A small helical binder meets a mixed chemical problem on YxiS. The site is largely helical, and its nonpolar side chains lie among amides and charged groups. A partner has to cover the greasy surface without depriving the polar neighbours of their hydrogen bonds.

The target sequence: MNDKDKIIIDNYQQNEKMMILVFAQWCVNNDLDPLEVYYKAYPHQQQNKVLEEMTEQTVAKEEADFIATETVLQALQLFGNDDLAFTVQEEAENFIKRSHK

The starting design, a 93-residue minibinder: MSLKELLISDKEFDKFLEESPGNFLQIFETFLKIIKPRFKKAKNKELAKILEKYEKKIEKHLEENEDEFKESGISSIFLSSFSIFFKVLLKYP

The two are predicted to dock like this:
């Protein structure tokens, strides 16, 4: 493995953390537990320490700017998390139905 | 290690804007908005000002290029030069 490959892998891993933080903050903004949403999409995965770390980096929804659901979906799909993106879409649809009532 | 050593030059950031797909820049802008309150609470005014500058540059770039949306590929994420920058931002509030 050459130095360019190591840089590319490290960049991907750090960009993945950014994606996870955006997801986690979207959950917080919508009164969802990011861990519960994640494990709904991936019920057989073991403890995800990166998700736990990024969840600790969120801020209260009263301090956060709005995050569009489409931004979260694009981020998840860009990193190949299609099952989680589907779960996020379902949660977002549930919000719209509840608020519409 | 000074705060300036942990950040990149304006020229490097402008290159990042030109090289990055628009959807990745929207995600990165959202990330900056998430972390900005932590630096305001820590009263790190220099870093907070730098983050606001980056956010505004991204918004201007996206507005100026809204008709020329670039499709992203997974390889463009791997080529990003900001990995050290992200590590620092996540660790320094």

All structures and binding outcomes here are computed, not measured.

At the start, the binder's second helix lies across target Met18, Leu21 and Val22. Its fourth and fifth helices meet the stretch from target Ile8 to Met18, and the fourth also reaches Leu78 and Phe79. Substitutions always refer to the binder, and each candidate is compared with the working design, the best so far.

## Candidate 1

Ile34 to His with Phe78 to Met renders the binder far less potent in the prediction. Ile34 ordinarily rests against target Leu21, Val22, Gln25 and Ile67, and Phe78 against Ile8 and Tyr12. The variant has no reliable pose, so its contacts are unknown. A polar imidazole may suit the mostly aliphatic pocket poorly, though losing the phenyl ring could also matter.

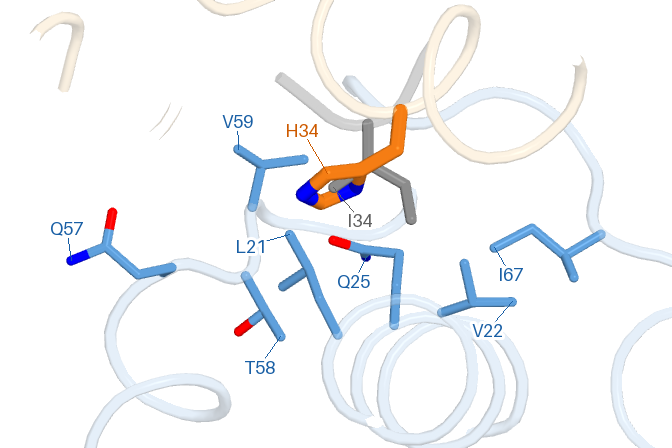
Ile34 to His near target Leu21, Val22, Gln25 and Ile67, with the old side chain gray, the new one orange and target residues blue. In every panel, a dashed line is a polar contact in that particular model; only those that persist from model to model count as bonds in the text.

## Candidate 2

With Ile27 to Tyr and Ile77 to Thr, predicted binding goes down. Ile27 normally touches target Met18 and Ala75, while Ile77 touches Asn15, Leu78 and Phe79. No dependable complex emerges. Tyrosine may crowd the first site, and threonine offers less hydrocarbon to the second.

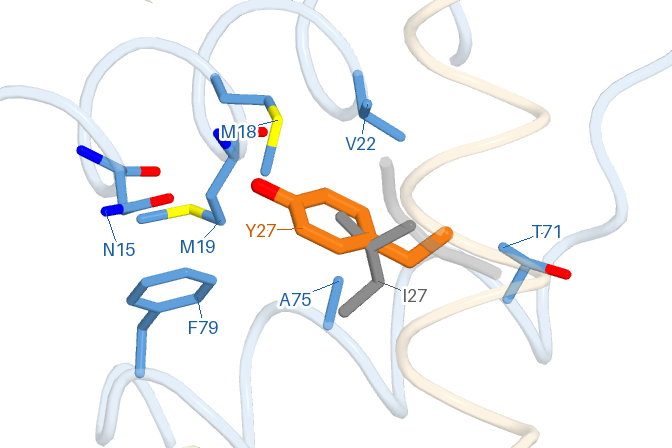
Ile27 to Tyr beside target Met18, Val22 and Ala75.

## Candidate 3

Once Phe24 to Tyr, Thr30 to Asn and Ile77 to Thr are introduced, the modelled binder becomes much weaker. Phe24 had covered target Asn15 and Met18, and Thr30 had met Val22 and Ile67. The new arrangement is uncertain, but each substitution adds polarity at a packing position, where shedding water is likely to be costly.

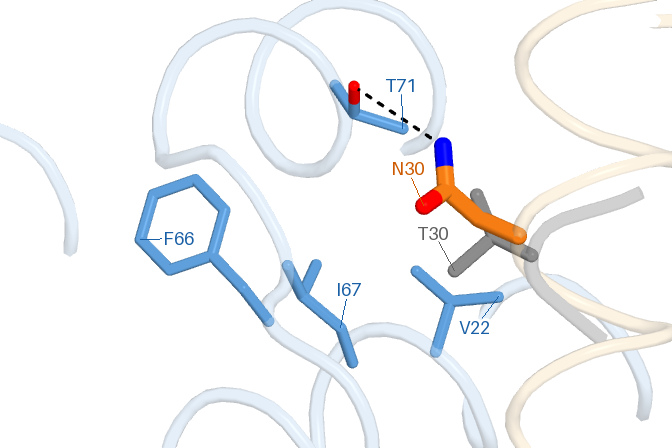
Thr30 to Asn beside target Val22 and Ile67.

## Candidate 4

The computed verdict on Phe24 to Val, Ile27 to Ser and Leu79 to Ala is much worse. All shorten side chains, the first two over target Met18 and the last beside Ile8. Lost packing is a reasonable inference, although no trustworthy pose confirms it.

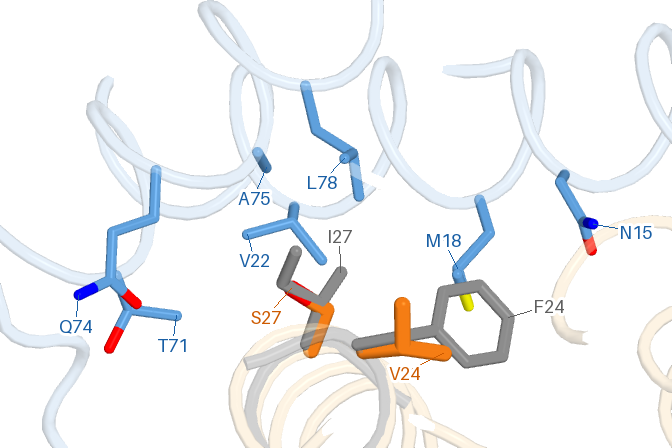
Ile27 to Ser and Phe24 to Val, laid onto the earlier pose near target Asn15, Met18 and Ala75.

## Candidate 5

Phe24 to Leu, Ser83 to Asn and Leu90 to Phe together are likely detrimental to binding. Residue 24 leaves target Asn15 and Met18 for Leu78. Asn83 touches Asn11 and Gln14 but lacks the serine's hydrogen bonds to Asp10 and Asn11, and residue 90 moves from Lys17 to Met54 and Gln57. Binder Phe82 reaches Met18 as Phe28 loses it, suggesting a rearrangement whose gains do not repay its losses.

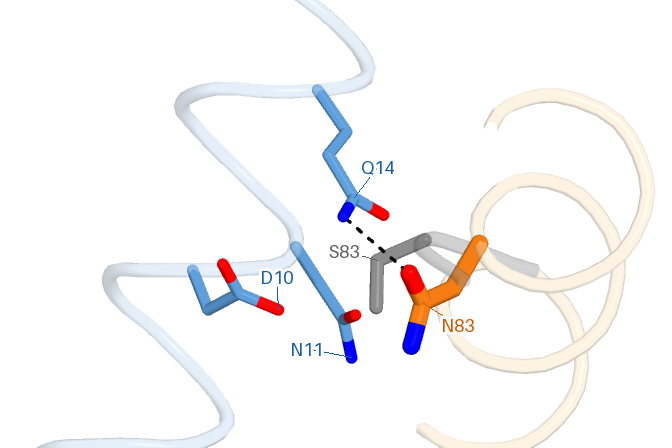
Ser83 to Asn beside target Asp10, Asn11 and Gln14.

## Candidate 6

Ile27 to Asn, Ile34 to His and Phe86 to Tyr render the binder far less potent by prediction, and leave its placement unresolved. Phe86 had lain against target Gln14 and Met18. Polar groups now replace or extend hydrocarbon at each position, plausibly disrupting the cover over Met18 and Val22.

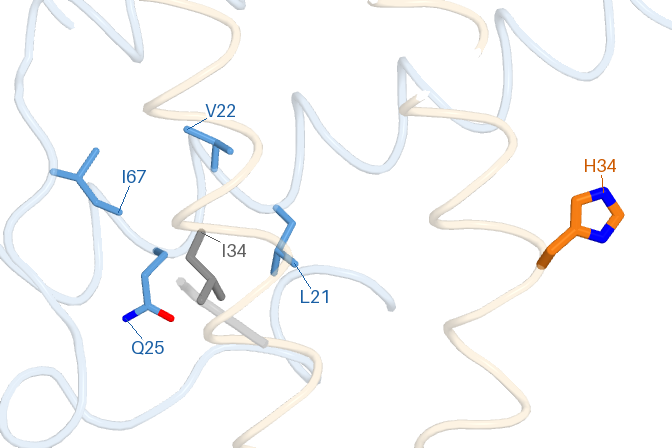
Ile34 to His, laid onto the earlier pose near target Leu21, Val22, Gln25 and Ile67.

## Candidate 7

For Thr30 to Asp, Lys33 to Met and Ile34 to Lys, computed binding drops sharply. No credible pose is found. Positions 30 and 34 would bring charges to target Val22 and Ile67, which cannot compensate them, while position 33 loses its positive charge beside Asp65.

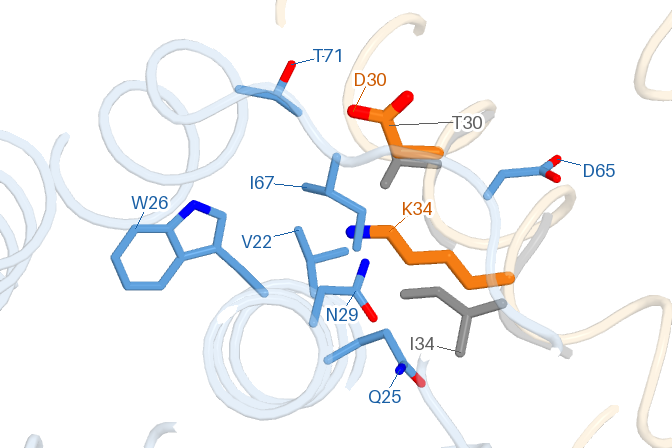
Ile34 to Lys and Thr30 to Asp, laid onto the earlier pose near target Val22, Gln25 and Ile67.

## Candidate 8

Once Ile34 to Leu and Lys87 to Met are made, the binder is expected to be weaker. Leu34 keeps target Leu21, Val22 and Gln25 but misses Ile67. Met87 makes no lasting contact, giving up lysine's salt bridge to Asp10 and its packing on Gln14. Nearby, binder Ser83 loses its hydrogen bond to Asn11, so part of the cost may lie at this polar edge.

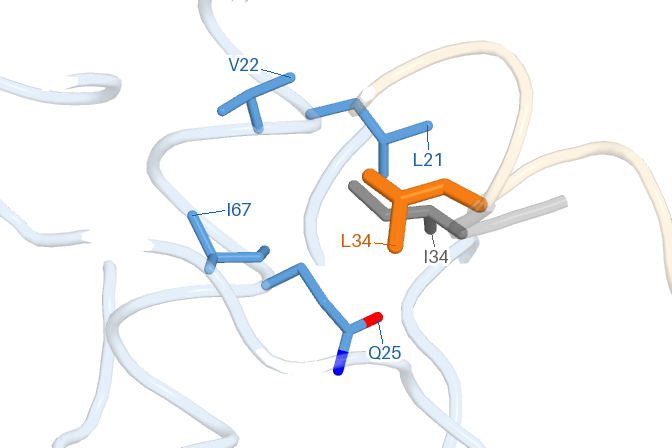
Ile34 to Leu among target Leu21, Val22, Gln25 and Ile67.

## Candidate 9

In a word, the prediction for Phe31 to Thr with Lys33 to Tyr is worse. The phenyl ring spans target Met18 and Leu21, whereas threonine reaches only Met18. Tyr33 still touches Asp65, but without a complementary charge. Either loss could outweigh the relief of binder Glu55 no longer sitting close to that aspartate.

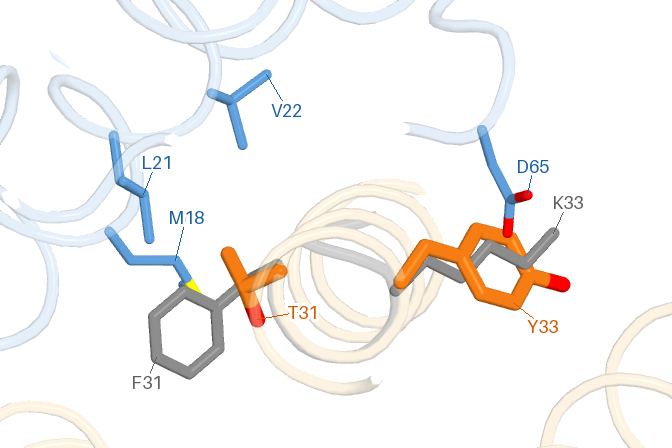
Phe31 to Thr and Lys33 to Tyr with target Met18, Leu21, Val22 and Asp65.

## Candidate 10

Ile27 to Ser, Ser80 to Ala and Phe86 to Met are likely, as a set, to harm binding greatly. The complex cannot be placed reliably. Ser80 bonds to target Asn11 through a backbone interaction, which alanine could in principle keep. Thinner cover over Met18 from positions 27 and 86 seems a likelier cause.

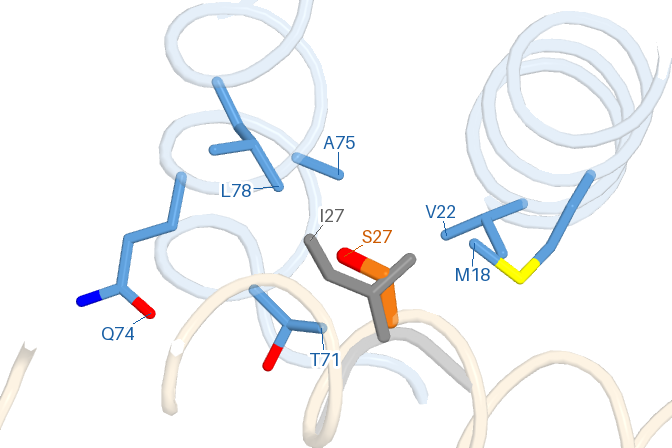
Ile27 to Ser near target Met18, Val22 and Ala75.

## Candidate 11

Phe28 to Asp with Phe78 to Tyr leaves the modelled binder much less potent, with no settled pose. Aspartate puts a charge where a ring had touched target Met18, and tyrosine adds a hydroxyl near Ile8 and Tyr12. The first is chemically harsher, but their effects cannot be separated.

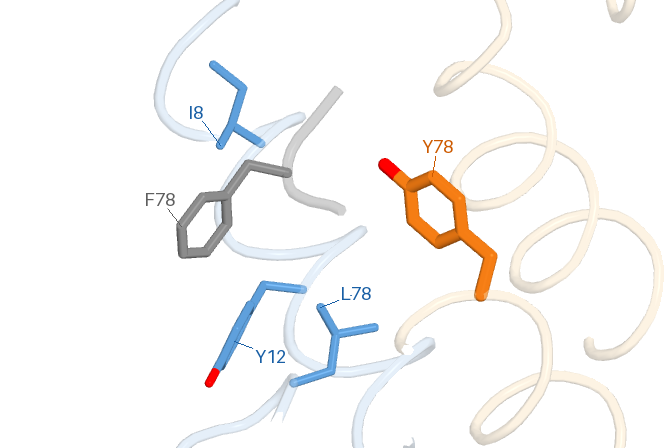
Phe78 to Tyr, laid onto the earlier pose near target Ile8, Tyr12 and Leu78.

## Candidate 12

With Lys41 to His and Leu79 to Ser, predicted binding stays about level. The salt bridge to target Glu63 disappears, and residue 79 trades packing on Ile8 for a graze against Asn11. Binder Ile74 gains contact with Phe79. The lost interactions appear dispensable or compensated, and the working design stands.

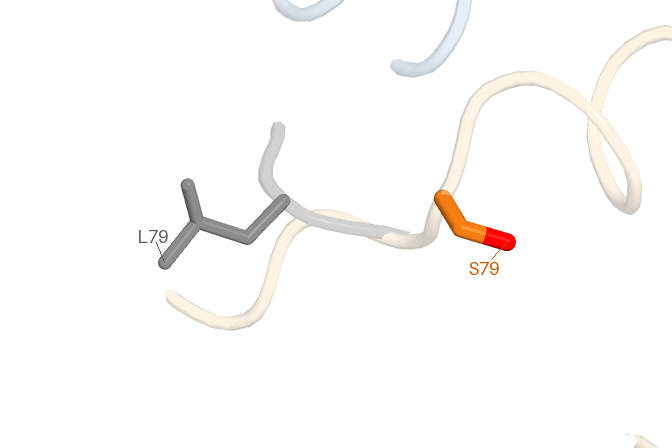
Leu79 to Ser, with the old binder laid onto the new pose and no target residue near enough to draw.

## Candidate 13

After Ser72 to Thr and Ile77 to Leu, the binder is predicted to be neither appreciably tighter nor weaker. Position 72 has no persistent target contact either way. Leu77 only brushes Asn15, losing the backbone hydrogen bond there and the packing on Leu78 and Phe79. The contacts do not explain this tolerance, and neither substitution is kept.

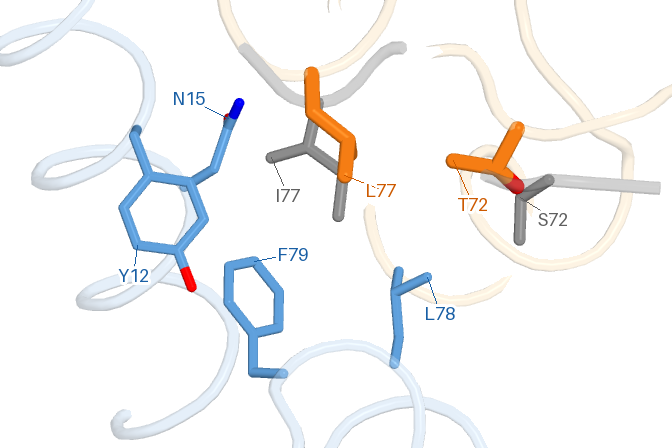
Ile77 to Leu and Ser72 to Thr with target Tyr12, Asn15, Leu78 and Phe79.

## Candidate 14

Phe24 to Asp with Ser83 to Leu comes out much worse in the calculation, and yields no convincing complex. The pair inverts the local chemistry: a carboxylate replaces the ring over target Met18, and a bulky hydrocarbon replaces the hydroxyl-bearing residue bonded to Asp10 and Asn11. Either mismatch might suffice.

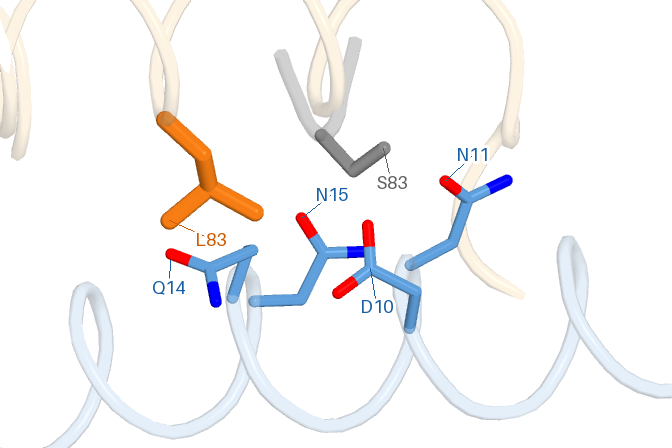
Ser83 to Leu, laid onto the earlier pose near target Asp10, Asn11 and Gln14.

## Candidate 15

Pro37 to Val with Arg38 to Lys is likely beneficial for binding. Proline scarcely reaches target Glu63, whereas valine packs against Val59. Lys38 preserves arginine's hydrogen bond to Gln57, adds one to that residue's backbone, and lies along Gln57 and Val59. Binder Ile34 loses Ile67, evidently an affordable cost. Removing proline may also steady the helix. Both substitutions enter the working design.

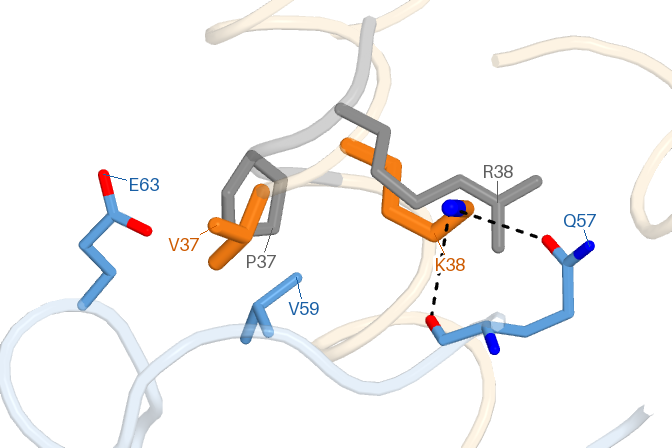
Arg38 to Lys and Pro37 to Val beside target Gln57, Val59 and Glu63.

## Candidate 16

Ile27 to Thr, Phe31 to Glu and Lys38 to Glu render the new working design far less potent in the prediction. No firm pose results. The first two bring polarity and charge to the patch around target Met18, and glutamate cannot replace lysine as a hydrogen-bond donor to Gln57.

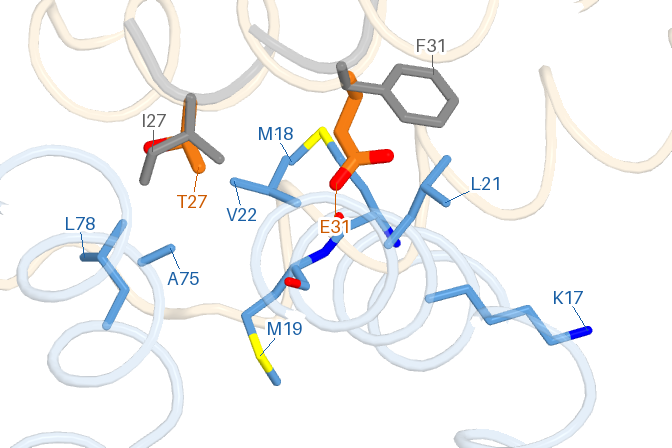
Ile27 to Thr and Phe31 to Glu, laid onto the earlier pose near target Met18, Leu21 and Ala75.

## Candidate 17

With Leu79 to Gln, Ser80 to Glu and Phe86 to Val, predicted binding goes up. In the working design, residues 79 and 80 only skim target Asn11. Now Gln79 makes a backbone hydrogen bond with Asn15, and Glu80 packs against Asn11. Residue 86 keeps Gln14 and exchanges Asn15 for Met18. Binder Phe24 and Ile77 both gain target Phe79, although Lys38 loses its bond to the Gln57 backbone. The smaller valine may let the surfaces settle together, but the credit is shared, and all three substitutions are kept.

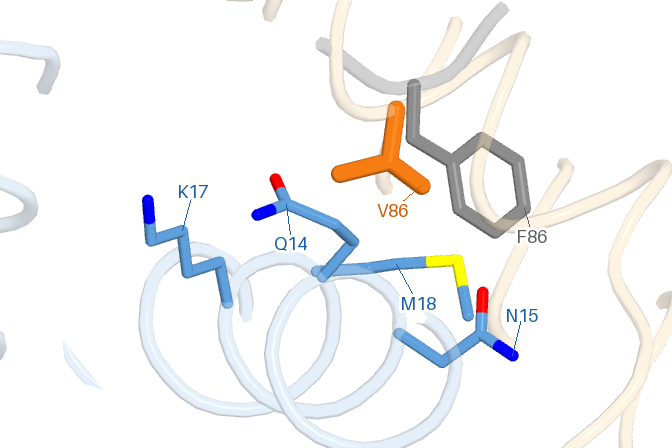
Phe86 to Val beside target Gln14, Asn15, Lys17 and Met18.

## The resulting design

Candidate 17 is the best overall, combining Val37, Lys38, Gln79, Glu80 and Val86. It is predicted to bind far better than the starting design, with a confidently modelled interface.

Its sequence: MSLKELLISDKEFDKFLEESPGNFLQIFETFLKIIKVKFKKAKNKELAKILEKYEKKIEKHLEENEDEFKESGISSIFQESFSIFVKVLLKYP

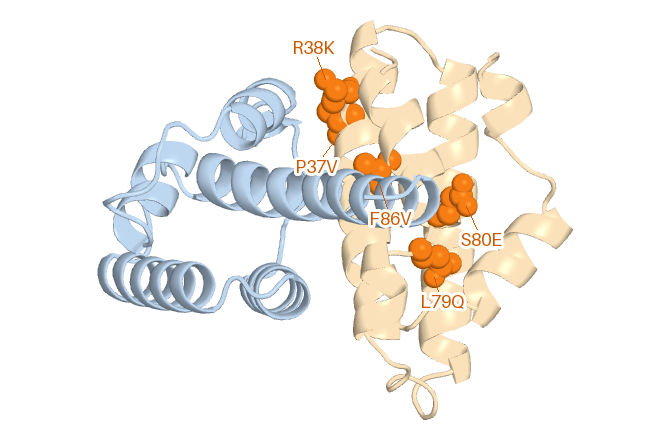
The final complex, with the target pale blue, the binder pale orange and side chains that differ from the start as orange spheres.

The predictions favor a nonpolar centre over target Met18, Leu21 and Val22. The binder supplies it through aromatic rings at 24, 28 and 31, isoleucines at 27 and 34, threonine at 30 and a compact valine at 86. Ile77 and Phe78 extend the cover to target Ile8, Tyr12, Leu78 and Phe79, with leucine tolerated at 77.

Around that centre, they favor a small hydrogen-bonding residue at 83 facing target Asn11, and valine and lysine at 37 and 38 against Val59 and Gln57. Positions 79 and 80 accept polar side chains, and the salt bridge from position 41 appears optional. Charges, added polar groups and shortened side chains in the central patch of the second helix are best avoided, as is bulk at 83. Because every candidate combines substitutions, these preferences describe a pattern more securely than they fix the worth of any single residue.